# Editing a minibinder against Pseudoclavibacter glutaminase

The target, a glutaminase from Pseudoclavibacter: MTGTTDDAAHPACPLTPDDIARIVTLLQAAVRRLREAGVPDEALARYEPERRRWMLRRGPRLVPVTRVWRVGALLADAAGNAWLVGDAVRVVEPPRPRNTAVAIERRRRMQELAWQGPFPRGDVVDFDAVPVPLRPGHGETEANPFCVVDGELMIRWDPRDAGTALRPLEGYLVEQTALRIDPFA

The starting binder, 66 residues long: MEEEVKKLYKVLEKVAPNARSPEEAEKLVKSFEKVVKAYLDGDYEKLKKYIDKFKKRVREVIEGHV

The site includes a helical stretch of the target bearing Glu175, Gln176, Leu179 and Arg180, loop residues Trp157, Pro183 and Phe184, and strand residues Arg70, Asp87, Ala88 and Arg90. The binder meets it with its first and third helices and the loops that follow them.

All structures and outcomes here are computational predictions, and none has been measured. Each variant is compared with its parent, the best design so far.

## 1. What does N18D + E63D do?

The variant ranks lower. In the binder's first helix, Asn18 rests against the target's Arg70 and Gly72 and hydrogen-bonds to Gln176. Asp18 keeps only a backbone hydrogen bond to Arg70. Position 63, in the third helix, goes from no steady contact to grazing the target. Either edit could be responsible.

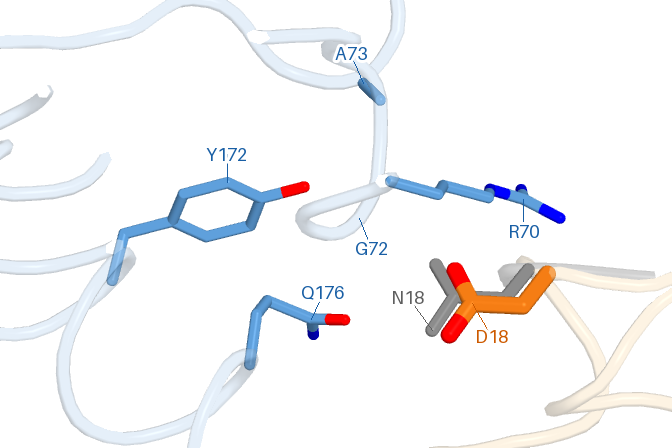
N18D near the target's Arg70, Gly72 and Gln176, with the old side chain gray, the new one orange and target residues blue. Only one of the repeated predictions is pictured each time, with dashes for its possible hydrogen bonds; the text counts only contacts that most of the models share.

## 2. How does K14A + R20L fare?

The predicted effect is negative. The binder's Lys14 lies along the target's Glu175 and Leu179, which alanine hardly reaches. In the binder's loop, Leu20 keeps Arg20's contact with the target's Ala88 and removes a positive charge near Arg70. Any benefit from that is apparently outweighed.

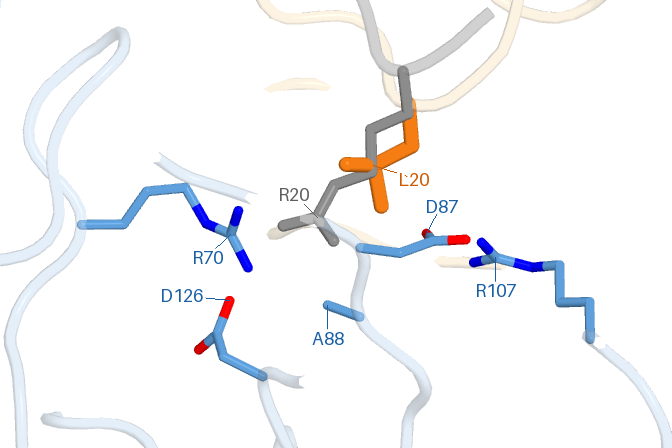
R20L beside the target's Arg70, Asp87 and Ala88.

## 3. What happens with N18L?

It ranks about level with the parent, which stays. Leucine cannot hydrogen-bond to the target's Gln176, but it retains the contacts with Arg70 and Gly72. A similarly sized, uncharged side chain seems able to stand in for asparagine.

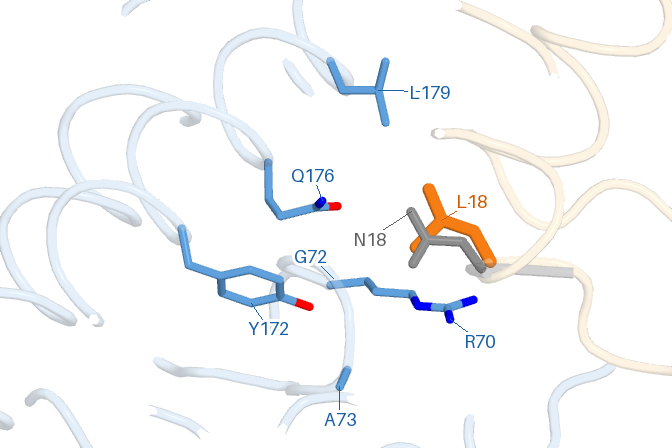
N18L among the target's Arg70, Gly72 and Gln176.

## 4. What does P17R change?

This edit is predicted to destabilize the complex. Both proline and arginine touch the target's Trp157, but the binder's Arg20 loses Ala88. Proline's rigid ring may help hold this end of the first helix in shape.

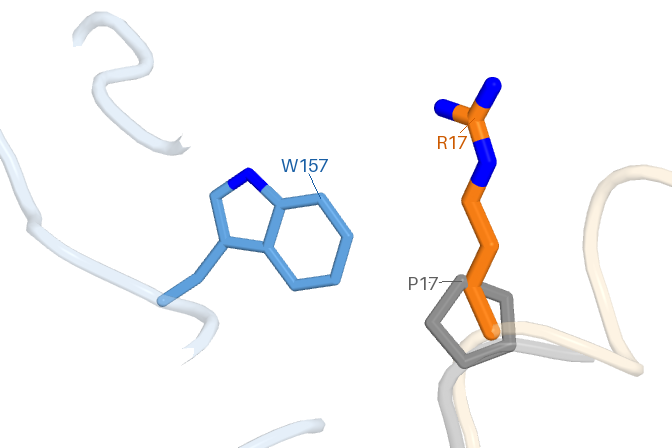
P17R against the target's Trp157.

## 5. Where does L8E + K14A land?

It falls far behind, and the prediction cannot place the binder reliably. The parent's Leu8 touches the target's Phe184, and Lys14 touches Glu175 and Leu179. Putting a charge beside that aromatic ring is plausibly costly, though the shortened side chain at 14 may share the blame.

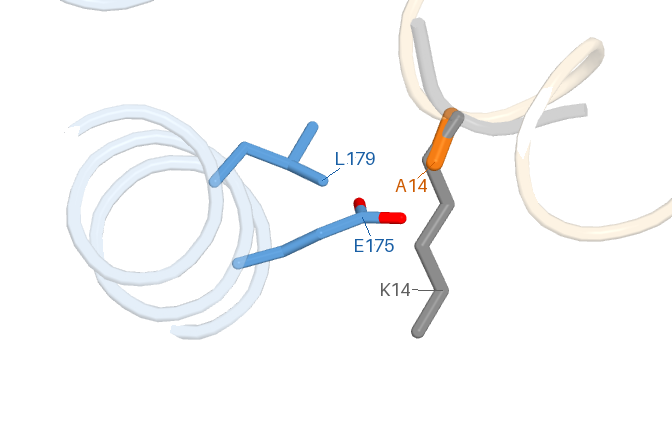
K14A beside the target's Glu175 and Leu179.

## 6. What does N18D do alone?

It ranks lower, even without E63D. Asp18 again keeps only the backbone bond to the target's Arg70. Leucine gave up the Gln176 hydrogen bond at no evident cost, so the likelier problems are the lost packing and a carboxylate that forms no salt bridge.

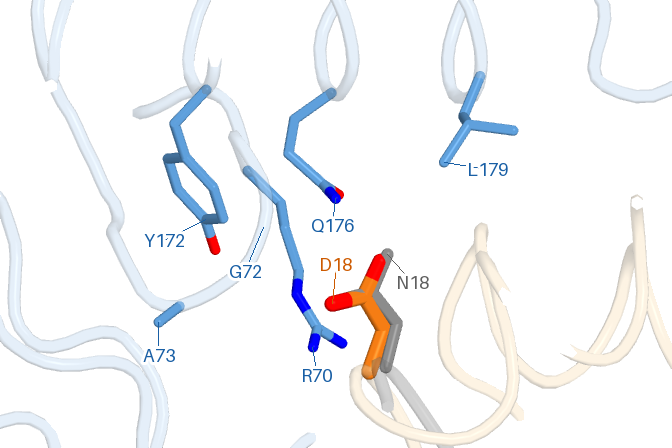
N18D near the target's Arg70, Gly72 and Gln176.

## 7. How does K55M compare?

The variant comes out behind in the prediction. Methionine looks like a natural partner for the target's Phe184, yet lysine already touches that ring from the binder's third helix. The contacts are unchanged and do not explain the drop.

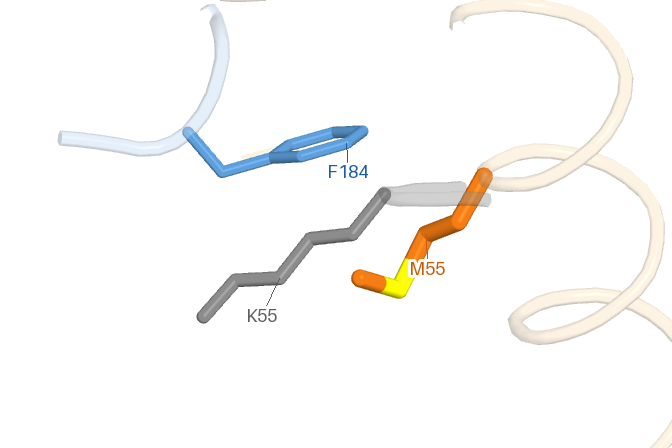
K55M next to the target's Phe184.

## 8. What comes of K14Y?

The predicted effect is negative. Tyrosine touches the target's Glu175 and Leu179, just as lysine does. Lysine's flexibility, or its positive charge near Glu175, may matter, although the model shows no salt bridge there.

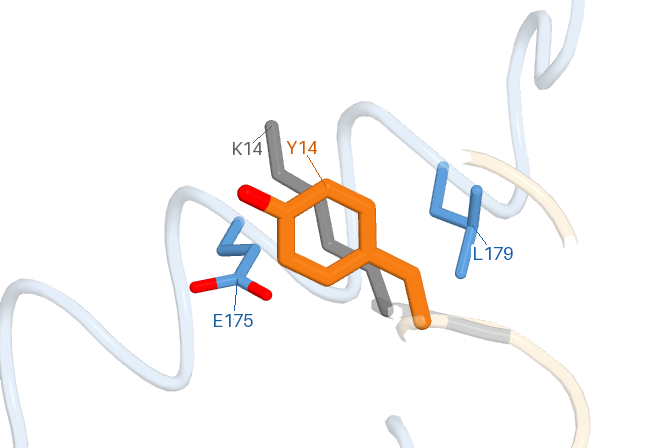
K14Y alongside the target's Glu175 and Leu179.

## 9. What does R20K do?

R20K is predicted to stabilize the complex and becomes the parent. Arg20 touches the target's Ala88 and sits near the like-charged Arg70. Lys20 remains near Arg70 but forms a salt bridge with Asp87, a plausible source of the gain.

Elsewhere, the binder's His65 adds contacts with the target's Ala88 and Val89 and a backbone hydrogen bond to Arg107, while Asn18 loses its backbone bond to Arg70.

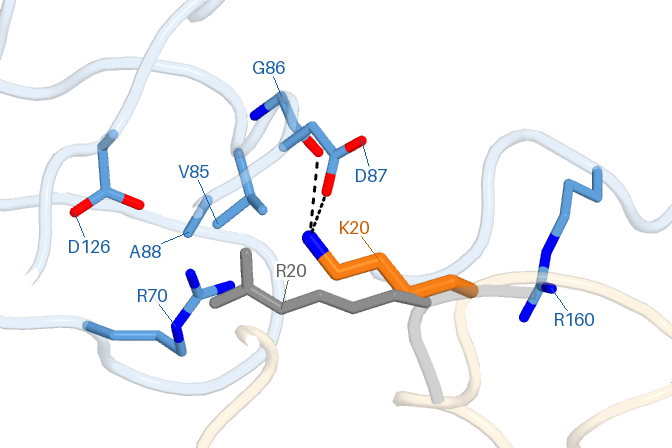
R20K among the target's Arg70, Asp87 and Ala88.

## 10. How does K14R fare?

The ranking is essentially unchanged, so Lys14 stays. Arginine keeps the contact with the target's Leu179 but drops Glu175, and the binder's His65 loses its bond to Arg107. The tie is consistent with position 14 suiting a long, positive side chain.

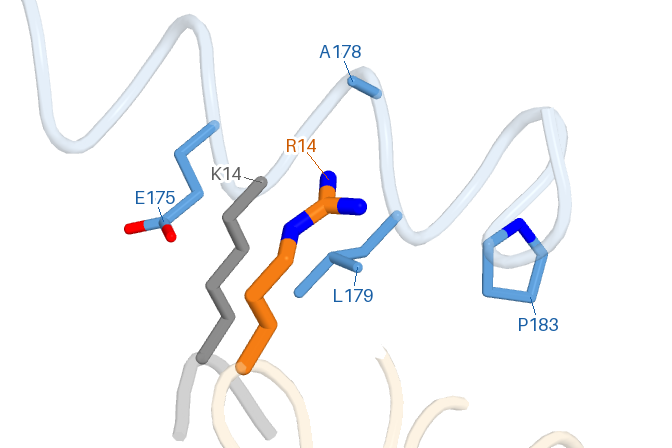
K14R near the target's Glu175 and Leu179.

## 11. What follows from K55R + I62N?

The predicted effect is strongly negative. Arg55 still touches the target's Phe184. In the same helix, Asn62 trades isoleucine's packing against Leu179, Arg180 and Pro183 for hydrogen bonds involving the backbone, and His65 loses contacts. Lost hydrophobic packing is a reasonable suspect, but neither edit is isolated.

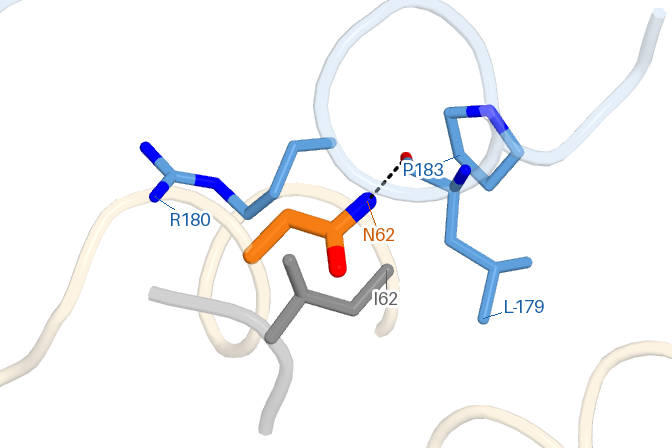
I62N beside the target's Leu179, Arg180 and Pro183.

## 12. What does P17E change?

The variant ranks lower. Glutamate keeps the contact with the target's Trp157 and gains a salt bridge to Arg167, but also approaches the negative Glu175. The binder's tail rearranges, with Val66 replacing His65 against Ala88 and Val89. Since both charges fare worse at 17, proline's shape may be what counts.

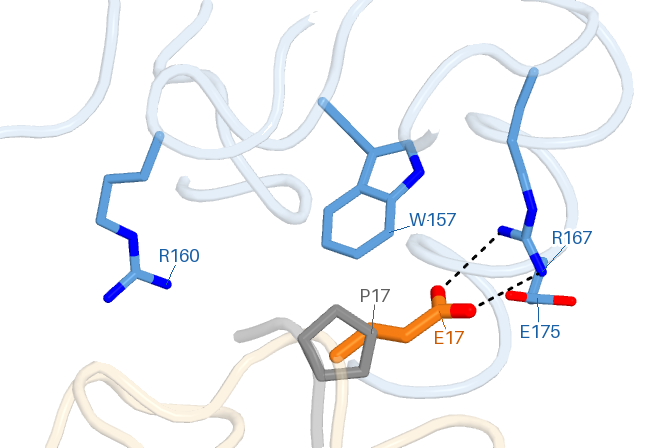
P17E among the target's Trp157, Arg167 and Glu175.

## 13. Where does L8V + V11I land?

It comes out far behind in the prediction. Both positions face the target's Phe184 from the first helix. Ile11 keeps that contact, while the shorter Val8 loses it. Reach may matter at 8, though the extra bulk at 11 could also hurt.

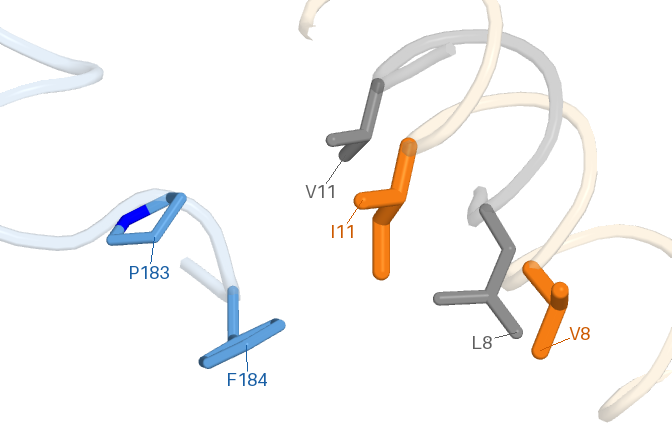
L8V + V11I near the target's Pro183 and Phe184.

## 14. What happens with K20A?

The edit is predicted to destabilize the complex. Alanine makes no steady target contact, so the Asp87 salt bridge disappears along with the repulsion from Arg70. The binder's His65 also loses packing against Val89 and Arg90. The bridge appears worth the nearby like charge.

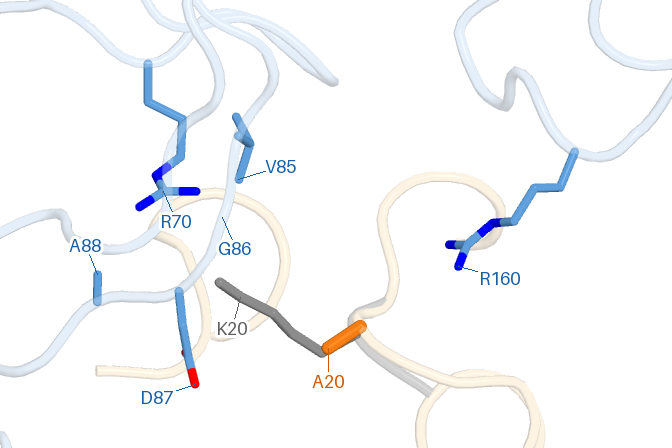
K20A near the target's Arg70 and Asp87.

## 15. How does N18Y compare?

It ranks far lower. Tyrosine gives up the hydrogen bond to the target's Gln176, touches Trp157 and Leu179, and hydrogen-bonds to Arg167 and Glu175. Meanwhile the binder's Pro17 loses Trp157, and His65 loses its bond to Arg90. The large ring may gain its contacts by displacing better ones.

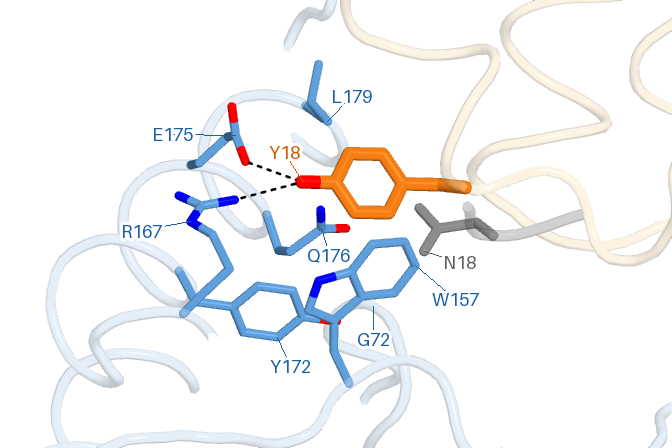
N18Y among the target's Trp157, Arg167, Glu175 and Leu179.

## 16. What comes of K14I?

The prediction puts it far behind. Isoleucine still touches the target's Glu175 and Leu179, and the binder's His65 loses Val89, which hardly explains so large a drop. As with tyrosine, losing a flexible, positive side chain may be the cost.

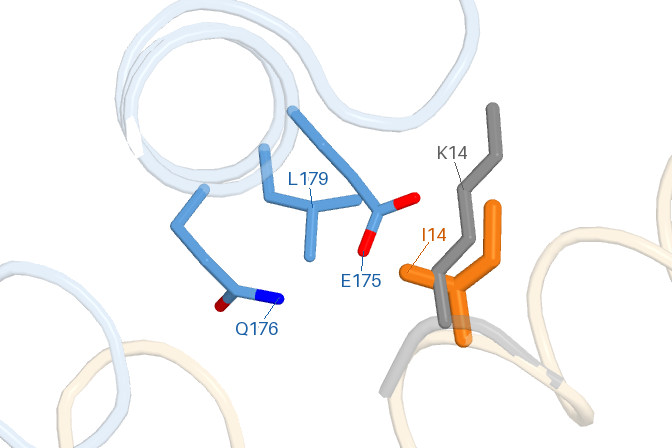
K14I beside the target's Glu175 and Leu179.

## 17. What does P17W + G64M do?

The pair is predicted to destabilize the complex substantially. Trp17 keeps proline's contact with the target's Trp157. In the binder's tail, Met64 settles against Ala88, which glycine only brushes, while His65 loses Ala88, Val89 and its bond to Arg90. Both edits remove residues with unusual backbone preferences, and either could disturb the fit.

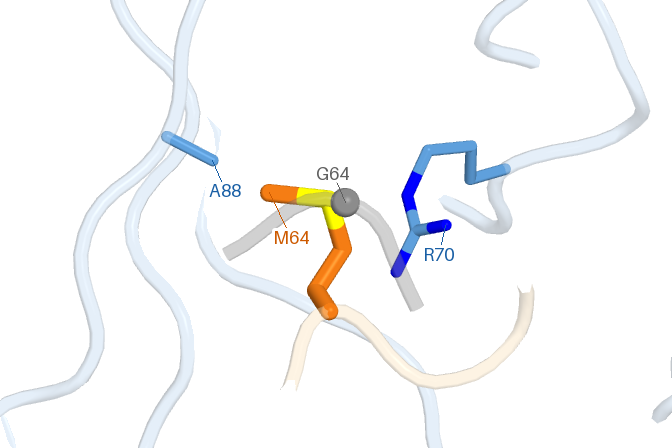
G64M near the target's Arg70 and Ala88.

## 18. How does E60L + I62L fare?

The predicted effect is positive, and both edits are kept. Position 60 makes no steady target contact before or after. Leu62 retains isoleucine's packing against the target's Leu179, Arg180 and Pro183 and adds a backbone hydrogen bond to Arg180. The binder's Lys14 and Lys20 gain hydrogen bonds to Gln176 and Ala88, though His65 sheds contacts.

Leucine may fit better at 62, but it also favors helices and could help indirectly at 60, so the credit cannot be divided.

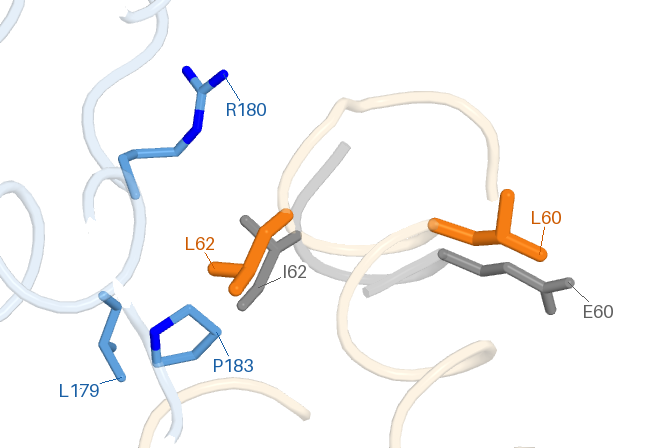
E60L + I62L with the target's Leu179, Arg180 and Pro183.

## What this target wants

The best design carries R20K + E60L + I62L and ranks far above the start, with a confidently predicted interface.

Its sequence: MEEEVKKLYKVLEKVAPNAKSPEEAEKLVKSFEKVVKAYLDGDYEKLKKYIDKFKKRVRLVLEGHV

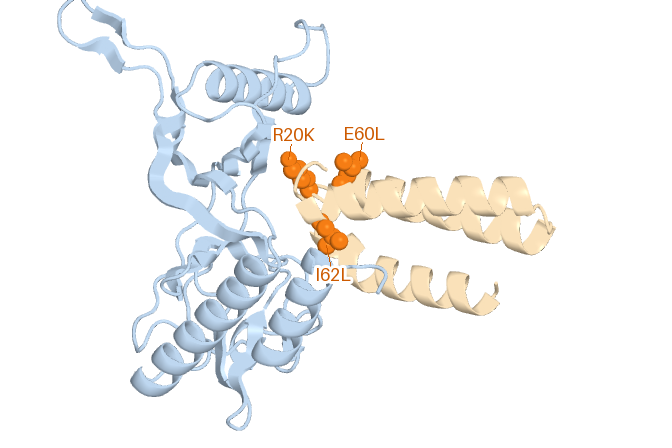
The final complex, with the target pale blue, the binder pale orange and side chains that differ from the start as orange spheres.

The predictions favor a largely hydrophobic surface over the target's Leu179, Pro183 and Phe184. The binder's Leu8, Val11 and Val58 meet Phe184, joined by Lys55 and Arg59. Val15 meets Leu179, and Leu62 spans Leu179, Arg180 and Pro183.

Around that patch, they favor lysine or arginine at binder position 14, proline at 17 against the target's Trp157, and a modest, uncharged residue at 18 near Gly72 and Gln176. Position 20 does best with a lysine that reaches the target's Asp87, while the binder's His65 stays against Arg90.

The predictions disfavor tyrosine or isoleucine at 14, a charge at 17, aspartate or tyrosine at 18, alanine at 20 and methionine at 55. Paired edits also suggest caution about shortening or charging Leu8 and making position 62 polar. A new contact is a poor guide by itself, since several variants gain one and still rank lower.